Scientist: The target is carboxymethylenebutenolidase: MVSFHGLLHSPENVSVVKPIRTKILALHGYEDPMVPVSQVTAFENEMTNAHADWQVHVYGNTKHAFTNPQANDPNLGTVYNNVADKRSWVTMKSFFEEIFKT

The starting nanobody, numbered sequentially along its chain, is: QVQLVESGGGLVQPGGSLRLSCAASGFTFSYYQMNWYRQVPGQGLEWVTSISPSGREAYADSVKGRFTVSRDNPKSTVSLQMNSLKPEDTGVYYCMAMGHDYPGYEHWGQGTQVTVSS

Backbone model:
Amino acid sequence: MVSFHGLLHSPENVSVVKPIRTKILALHGYEDPMVPVSQVTAFENEMTNAHADWQVHVYGNTKHAFTNPQANDPNLGTVYNNVADKRSWVTMKSFFEEIFKT
Amino acid sequence: QVQLVESGGGLVQPGGSLRLSCAASGFTFSYYQMNWYRQVPGQGLEWVTSISPSGREAYADSVKGRFTVSRDNPKSTVSLQMNSLKPEDTGVYYCMAMGHDYPGYEHWGQGTQVTVSS
């Protein structure tokens, strides 16, 4: 499964970490104000502890909603980035081709 | 409330065509990558095609040249034109919306049956 970055904290009251069998690709804007660096790090640790096959790709000079051409609200931190849009699509396509060739 | 409703499935002979449609509501459709998956009997889900918010397309090798994905953002619809259908295309076709804001937060339709008779 491909998923974009989101909440990176464990559910409350989870005492046992179960393995994650889903392959994970997170496509993250470095300057995304909705996802602090500490949240990215926590997500990476959670995926590692769950023995997931995971990747986080980080795009410089890139904020939230960077794939939506109509995103243009710098105060909310939702800004289209054509370069990151193109790069993330190529990466997602390659990832889907890899995981679904079987 | 997010809702995805597929339509246009049915029974078709090999070599025939179908056009699937997926109507979306309850979210800002123009922000979402839209995807088609299929469930083949006795197998797992198979990715078929995706279309980005900006209109970039991707296809599984098994459907390239036969299937075409499109979207109409003002109407909040995604469509799948399926040509040159084969018996191996038989399955339940699901529309799926993949958000940018939350990893693993996918919205799924209930599916539409496509049957290609042998």
């Amino acid at each position: 499964m491909v998923s974009f970055h989101g909440l990176l904290h464990s559910p409350e009251n989870v005492s046992v970490v179960k393995p994650i069998r889903t392959k994970i690709l997170a496509l993250h804007g470095y300057e995304d104000p909705m996802v602090p660096v500490s949240q990215v790090t926590a997500f990476e640790n959670e995926m590692t502890n769950a023995h997931a096959d995971w990747q986080v790709h980080v795009y410089g000079n890139t904020k939230h909603a960077f794939t939506n051409p109509q995103a243009n609200d710098p105060n909310l931190g939702t800004v289209y980035n054509n370069v990151a849009d193109k790069r993330s699509w190529v990466t997602m396509k390659s990832f889907f081709e890899e995981i679904f060739k079987t | 409330q997010v809702q995805l409703v597929e339509s246009g499935g049915g029974l078709v002979q090999p070599g025939g065509s179908l056009r699937l449609s997926c109507a979306a509501s309850g979210f800002t459709f123009s922000y979402y990558q839209m995807n088609w998956y299929r469930q083949v009997p006795g197998q797992g889900l198979e990715w078929v095609t995706s279309i980005s918010p900006s209109g970039r397309e991707a296809y599984a090798d098994s459907v390239k040249g036969r299937f075409t994905v499109s979207r109409d953002n003002p109407k909040s619809t995604v469509s799948l034109q399926m040509n040159s259908l084969k018996p191996e295309d038989t399955g339940v076709y699901y529309c799926m919306a993949m958000g940018h804001d939350y990893p693993g937060y996918e919205h799924w339709g209930q599916g539409t049956q496509v049957t290609v008779s042998s």

Colleague: All structures and binding changes here are computed predictions, not measurements.

Scientist: Take S54A/H100Q, in the binder's CDR2 and CDR3 loops. The starting design has no reliable pose, so the old contacts are unknown. Is this variant predicted to bind more tightly or more loosely?

Colleague: More tightly, and it becomes the parent sequence. A54 rests against target P69, and Q100 against target H5. Alanine's methyl group may suit the nonpolar proline ring, but neither mutation can be credited alone.

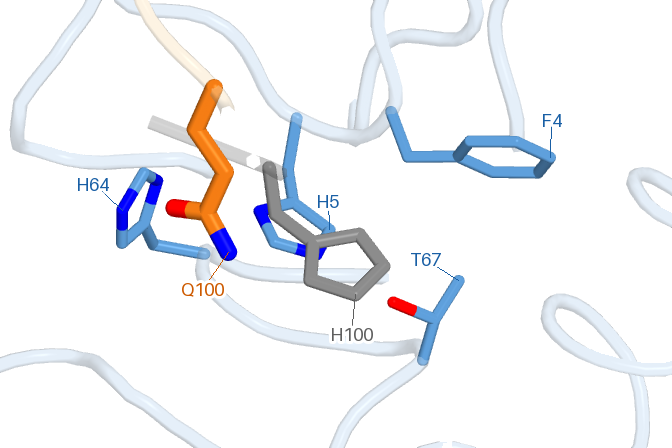
H100Q, with the old side chain gray, the new one orange, and target F4, H5, H64 and T67 blue. Dashes in these pictures mark polar contacts in a single prediction; the text goes by what most predictions agree on, which may be fewer bonds.

Scientist: In CDR1, N35 only grazes target F96. Should N35Y be considered a gain-of-binding variant?

Colleague: No, it loses much of its predicted binding, and the model cannot place it with confidence. There may be too little room for a tyrosine ring.

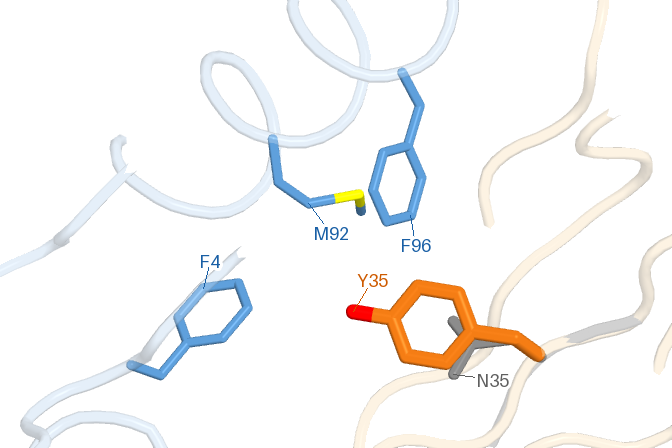
N35Y overlaid on the parent pose, with target F4, M92 and F96.

Scientist: In CDR2, S52 touches target W89. R56 lies against target D85, K86 and W89, with a salt bridge to D85 and a hydrogen bond to N82. Is S52A/R56V favourable or unfavourable?

Colleague: Strongly unfavourable in the prediction, with no dependable pose. Valine may be too short to cover the surface arginine reaches, though losing the serine hydroxyl could also matter.

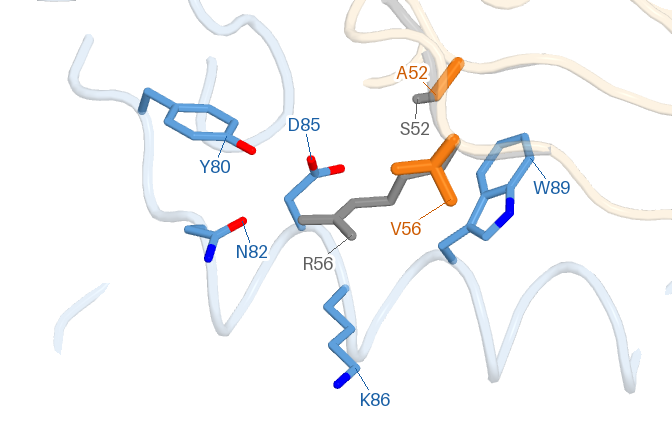
S52A/R56V overlaid on the parent pose, with target N82, D85, K86 and W89.

Scientist: Y31 in CDR1 leans on target N68. Does Y31F improve binding, or is it a liability?

Colleague: Neither; it's predicted to be about neutral, so the parent sequence keeps tyrosine. F31 still meets N68, suggesting that the ring makes this contact without needing the hydroxyl.

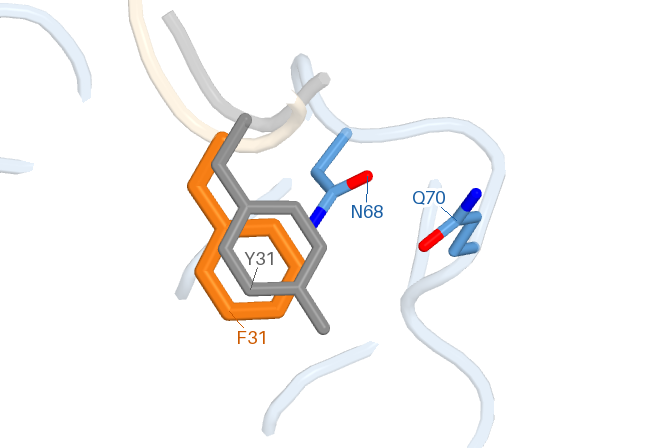
Y31F beside target N68 and Q70.

Scientist: E106 in CDR3 contacts target M1. Is the E106I variant a stronger or weaker binder than the parent sequence?

Colleague: Much weaker, the model predicts, and its placement is uncertain. Isoleucine might seem a good partner for methionine, so that contact doesn't explain the loss.

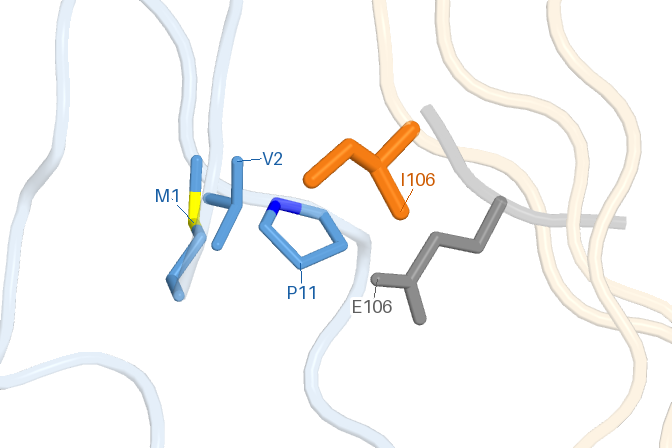
E106I beside target M1, V2 and P11.

Scientist: A58 in CDR2 sits against target W89 and K93. Characterise the effect of A58T.

Colleague: Unfavourable: predicted binding suffers badly, and no clear pose emerges. Threonine adds a branch and a hydroxyl where perhaps only a small nonpolar group fits.

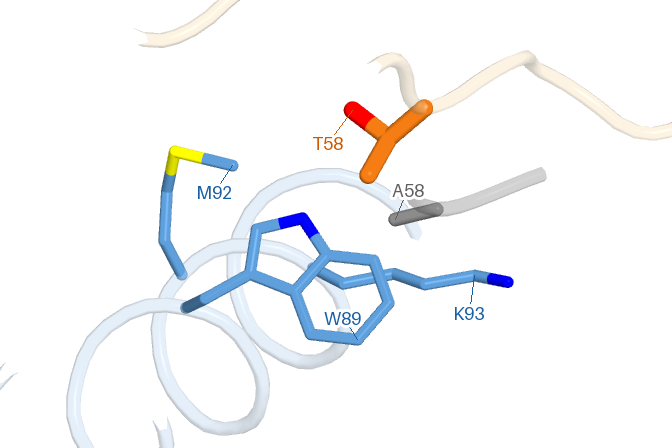
A58T beside target W89, M92 and K93.

Scientist: Q100E/E106Q changes the CDR3 residues touching target H5 and M1, respectively. Does it bind more tightly or more loosely?

Colleague: More loosely, by prediction, and without a trustworthy pose. The pair moves a negative charge from position 106 to 100, and the cost could come from either end.

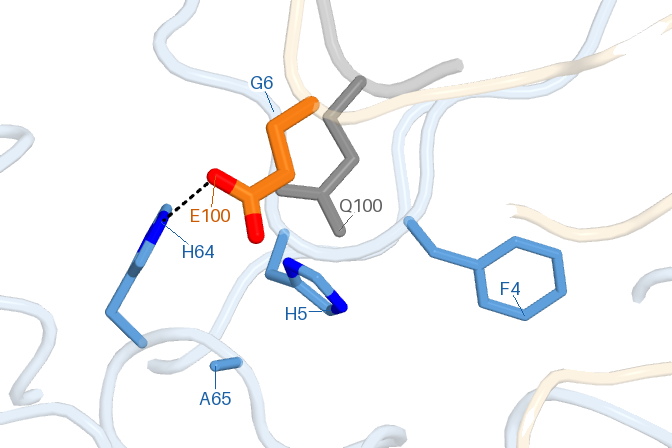
Q100E beside target F4, H5, G6, H64 and A65.

Scientist: R56I replaces just the arginine that reaches target N82, D85, K86 and W89. Does it gain binding?

Colleague: No, computed binding falls sharply, and the pose is unresolved. Isoleucine cannot make arginine's polar bonds, and its short, branched shape may offer too little packing to compensate.

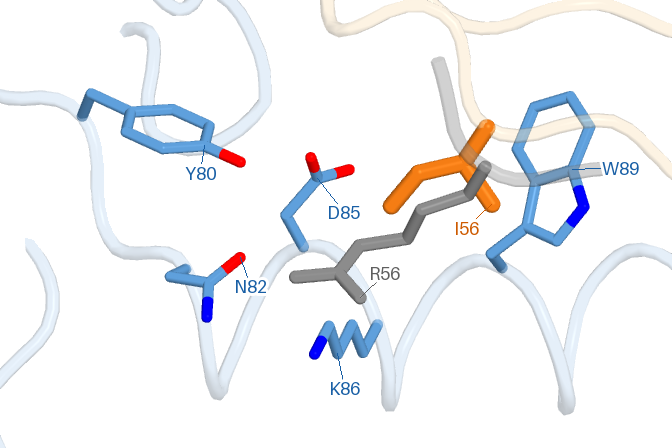
R56I beside target N82, D85, K86 and W89.

Scientist: R56Y replaces that same arginine, salt-bridged to target D85, with an aromatic residue. Is that favourable or unfavourable?

Colleague: Favourable in the model, and R56Y joins the parent sequence. Y56 lies against target D85, K86 and W89, without the salt bridge or the hydrogen bond to N82. Its broad ring may cover this patch well enough to make the charge unnecessary. Elsewhere, binder K64 gains a salt bridge to target E97 and is no longer near the like charge of target K93, which could also help.

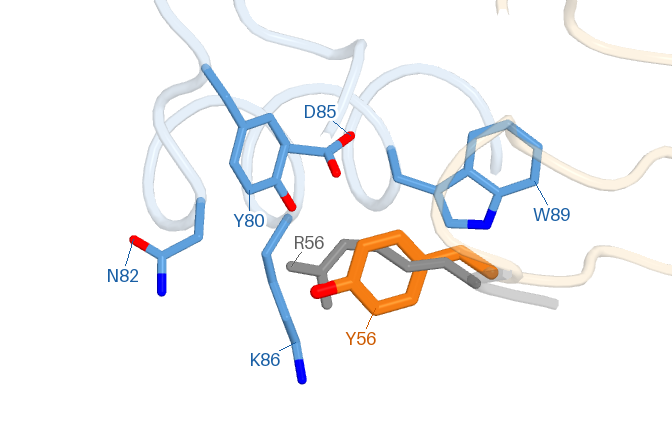
R56Y beside target N82, D85, K86 and W89.

Scientist: S50 in CDR2 also touches target W89. Is S50V an improvement or a liability?

Colleague: It improves predicted binding greatly and is carried forward. V50 contacts both W89 and M92 on the target, and a small hydrophobic side chain probably suits them better than a hydroxyl does.

The surrounding interface adjusts too. Binder S30 gains a hydrogen bond to target N68, Y31 reaches target A65, and Q33 trades target W89 for F4. Binder Y56 loses target D85, and E57 loses a backbone hydrogen bond to target W89. The benefit may therefore extend beyond valine's own contacts.

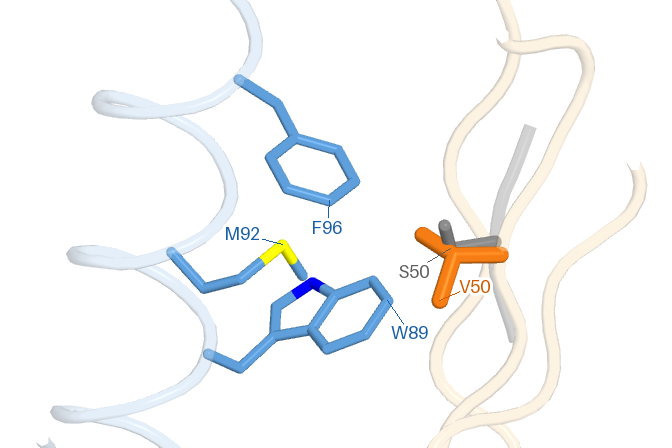
S50V beside target W89, M92 and F96.

Scientist: Y31 now touches target A65 and N68, while P53 in CDR2 meets target T67. Is Y31G/P53V stronger or weaker than the parent sequence?

Colleague: Far weaker, as modelled. The binder adopts a different pose, in which neither new residue keeps a consistent contact. Removing the ring and proline's backbone constraint may loosen both loops, though their effects cannot be separated.

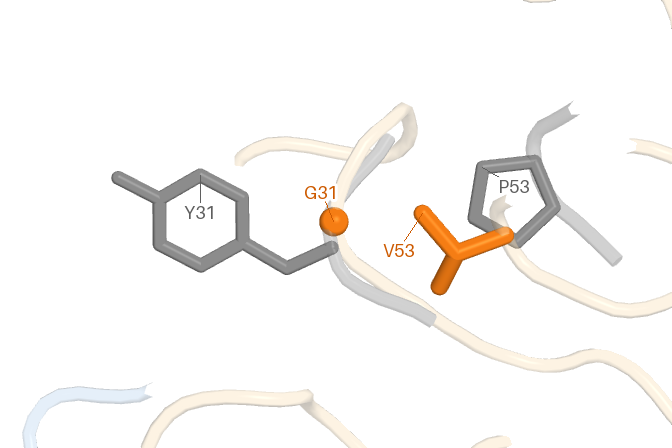
Y31G/P53V, with the parent binder overlaid on the variant's pose.

Scientist: G99 in CDR3 makes backbone hydrogen bonds with target S3 and F4. How would you characterise G99N?

Colleague: Very unfavourable: expected binding suffers, and there is no convincing pose. Having no side chain probably lets glycine bring its backbone close to the target's, an approach asparagine could obstruct.

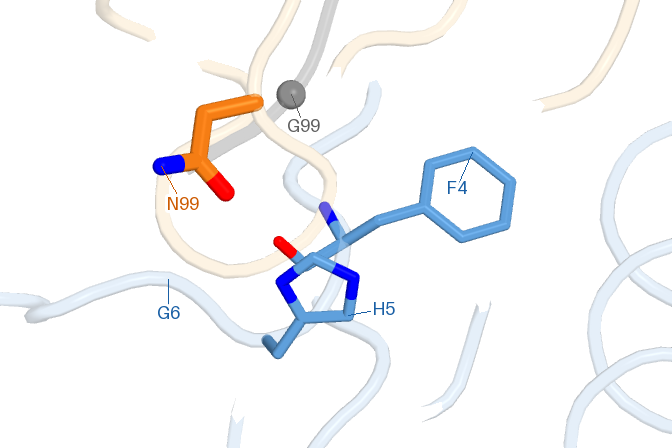
G99N overlaid on the parent pose, with target F4, H5 and G6.

Scientist: S30 in CDR1 hydrogen-bonds to target N68. Does S30E make binding tighter or looser?

Colleague: Much looser, according to the prediction. E30 still touches N68 but lacks the hydrogen bond, and binder Y105 loses contact with target E12. Glutamate may be too long to reproduce serine's geometry, and it has no hydroxyl to donate a bond.

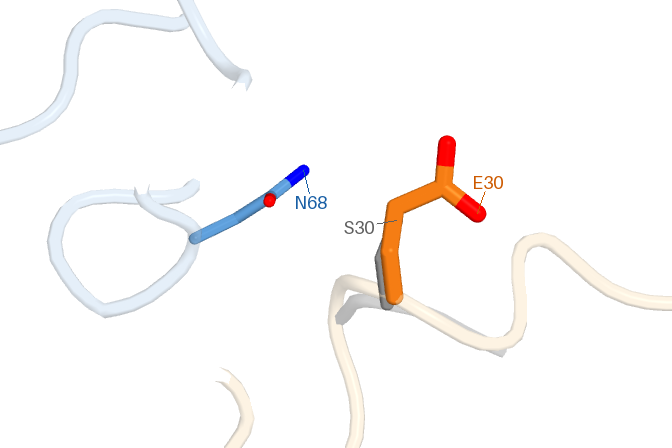
S30E beside target N68.

Scientist: Back in CDR2, S52 rests on target W89. Does S52Y count as a gain of binding?

Colleague: No, the predicted loss is large, and the binder cannot be reliably positioned. A ring here probably crowds W89, even though tyrosine suits position 56 beside the same tryptophan.

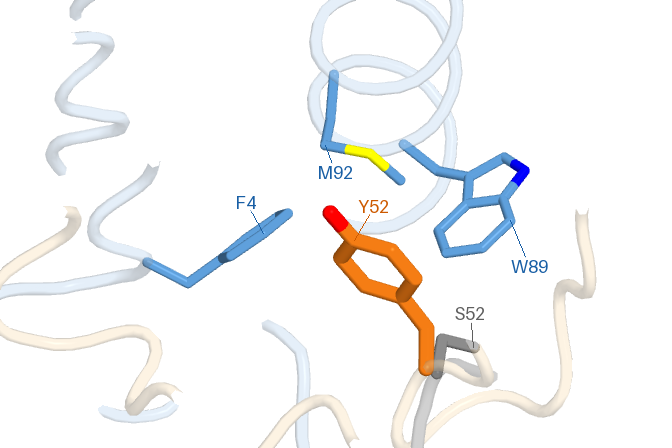
S52Y overlaid on the parent pose, with target F4, W89 and M92.

Scientist: P53 contacts target T67, and Y56 contacts target K86 and W89. State whether P53Y/Y56M is favourable or unfavourable.

Colleague: Highly unfavourable for computed binding, with the pose left in doubt. Replacing proline could reshape CDR2, while flexible methionine lacks tyrosine's flat face. Either could be responsible.

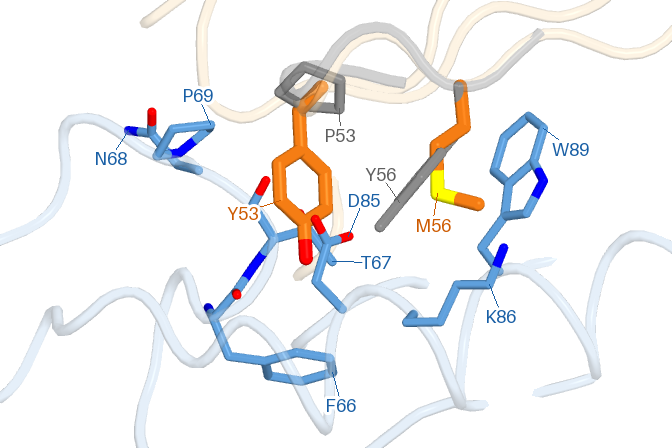
P53Y/Y56M overlaid on the parent pose, with target T67, P69, K86 and W89.

Scientist: V50 sits against target W89 and M92, and Y56 against target K86 and W89. Does V50F/Y56F help, or is it a liability?

Colleague: It's a serious liability in the model, which finds no firm pose. Phenylalanine may overfill valine's space, but the missing hydroxyl at position 56 cannot be ruled out.

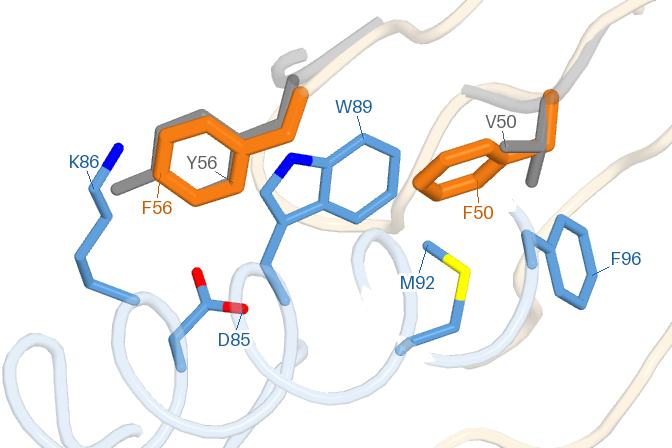
V50F/Y56F overlaid on the parent pose, with target K86, W89, M92 and F96.

Scientist: Y102 in CDR3 nestles among target L8, H9, S10, P11, F43 and M47 and hydrogen-bonds to E46. Y56 lies on target K86 and W89. Is Y56L/Y102F a stronger or weaker binder?

Colleague: It's predicted to be far weaker, with no secure placement. Phenylalanine cannot make the bond to E46, and leucine removes the ring beside W89. Both are plausible costs, and neither is isolated here.

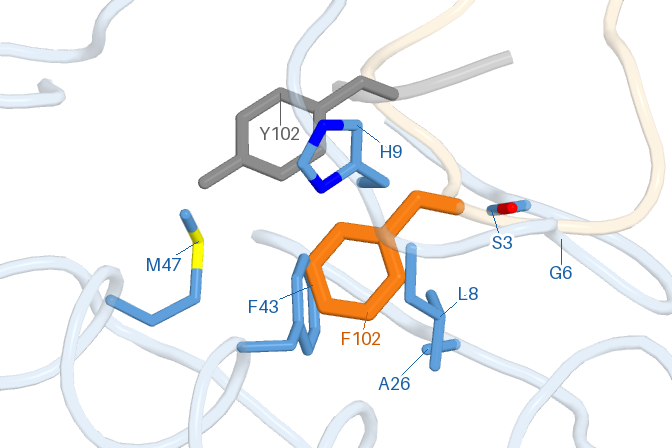
Y102F overlaid on the parent pose, with target L8, H9, F43 and M47.

Scientist: I51 in CDR2 makes only glancing contact with target W89. Characterise the effect of I51T.

Colleague: Unfavourable: modelled binding drops steeply. The pose changes, and T51 has no persistent target contact. So slight an original contact hardly explains this; isoleucine may instead support CDR2 from within the nanobody.

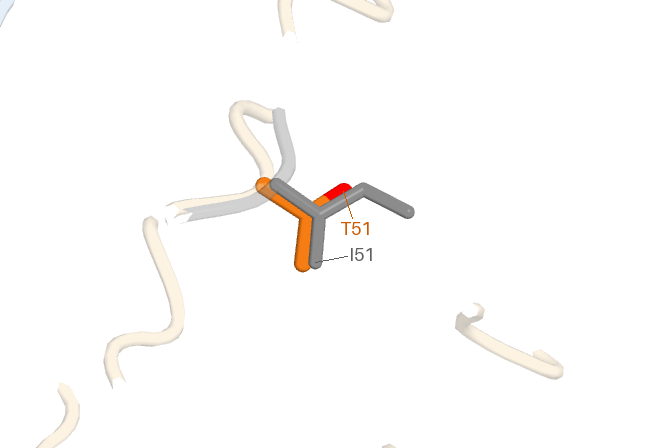
I51T, with the parent binder overlaid on the variant's pose.

Scientist: Which design comes out best overall?

Colleague: S50V/S54A/R56Y/H100Q, which has a confidently modelled interface and is predicted to bind far better than the start. Its sequence is: QVQLVESGGGLVQPGGSLRLSCAASGFTFSYYQMNWYRQVPGQGLEWVTVISPAGYEAYADSVKGRFTVSRDNPKSTVSLQMNSLKPEDTGVYYCMAMGQDYPGYEHWGQGTQVTVSS

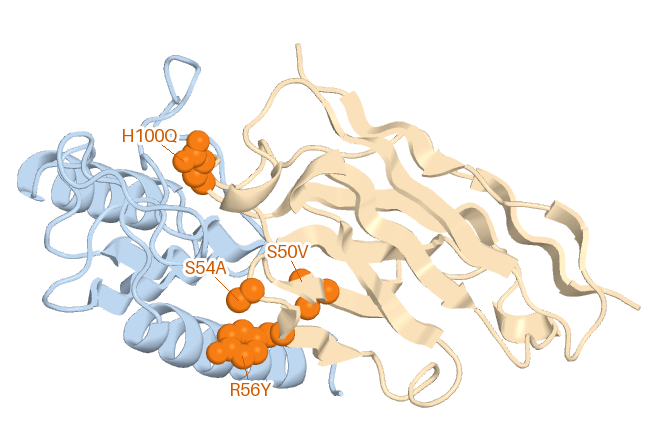
The final complex, with the target pale blue, the binder pale orange and the S50V/S54A/R56Y/H100Q side chains as orange spheres.

Scientist: What does this target want from a binder?

Colleague: The predictions favour closely fitted packing from CDR2 around target W89 and M92: a compact hydrophobic valine at 50, tyrosine at 56, and small residues at 52 and 58. S50V and R56Y are the gains traceable to single mutations.

Along the target loop from A65 to P69, they favour a short hydrogen-bonding serine at binder position 30 and an aromatic ring at 31, alongside P53 and A54. In CDR3, G99 and Q100 pair with the target backbone at F4 and L7, while Y102 combines broad packing with a hydrogen bond to target E46. The evidence for positions 53, 54, 100 and 102 comes only from contacts and paired mutations. Binder Y37, W47 and M98 together cover target F96 and F100, though no variant tests them.

The predictions argue against large rings at 35 and 52, and possibly 50, against short branched residues at 56, and against glutamate at 30 or added bulk at 99. They also favour keeping I51 and E106, where replacement is costly despite little contact with the target.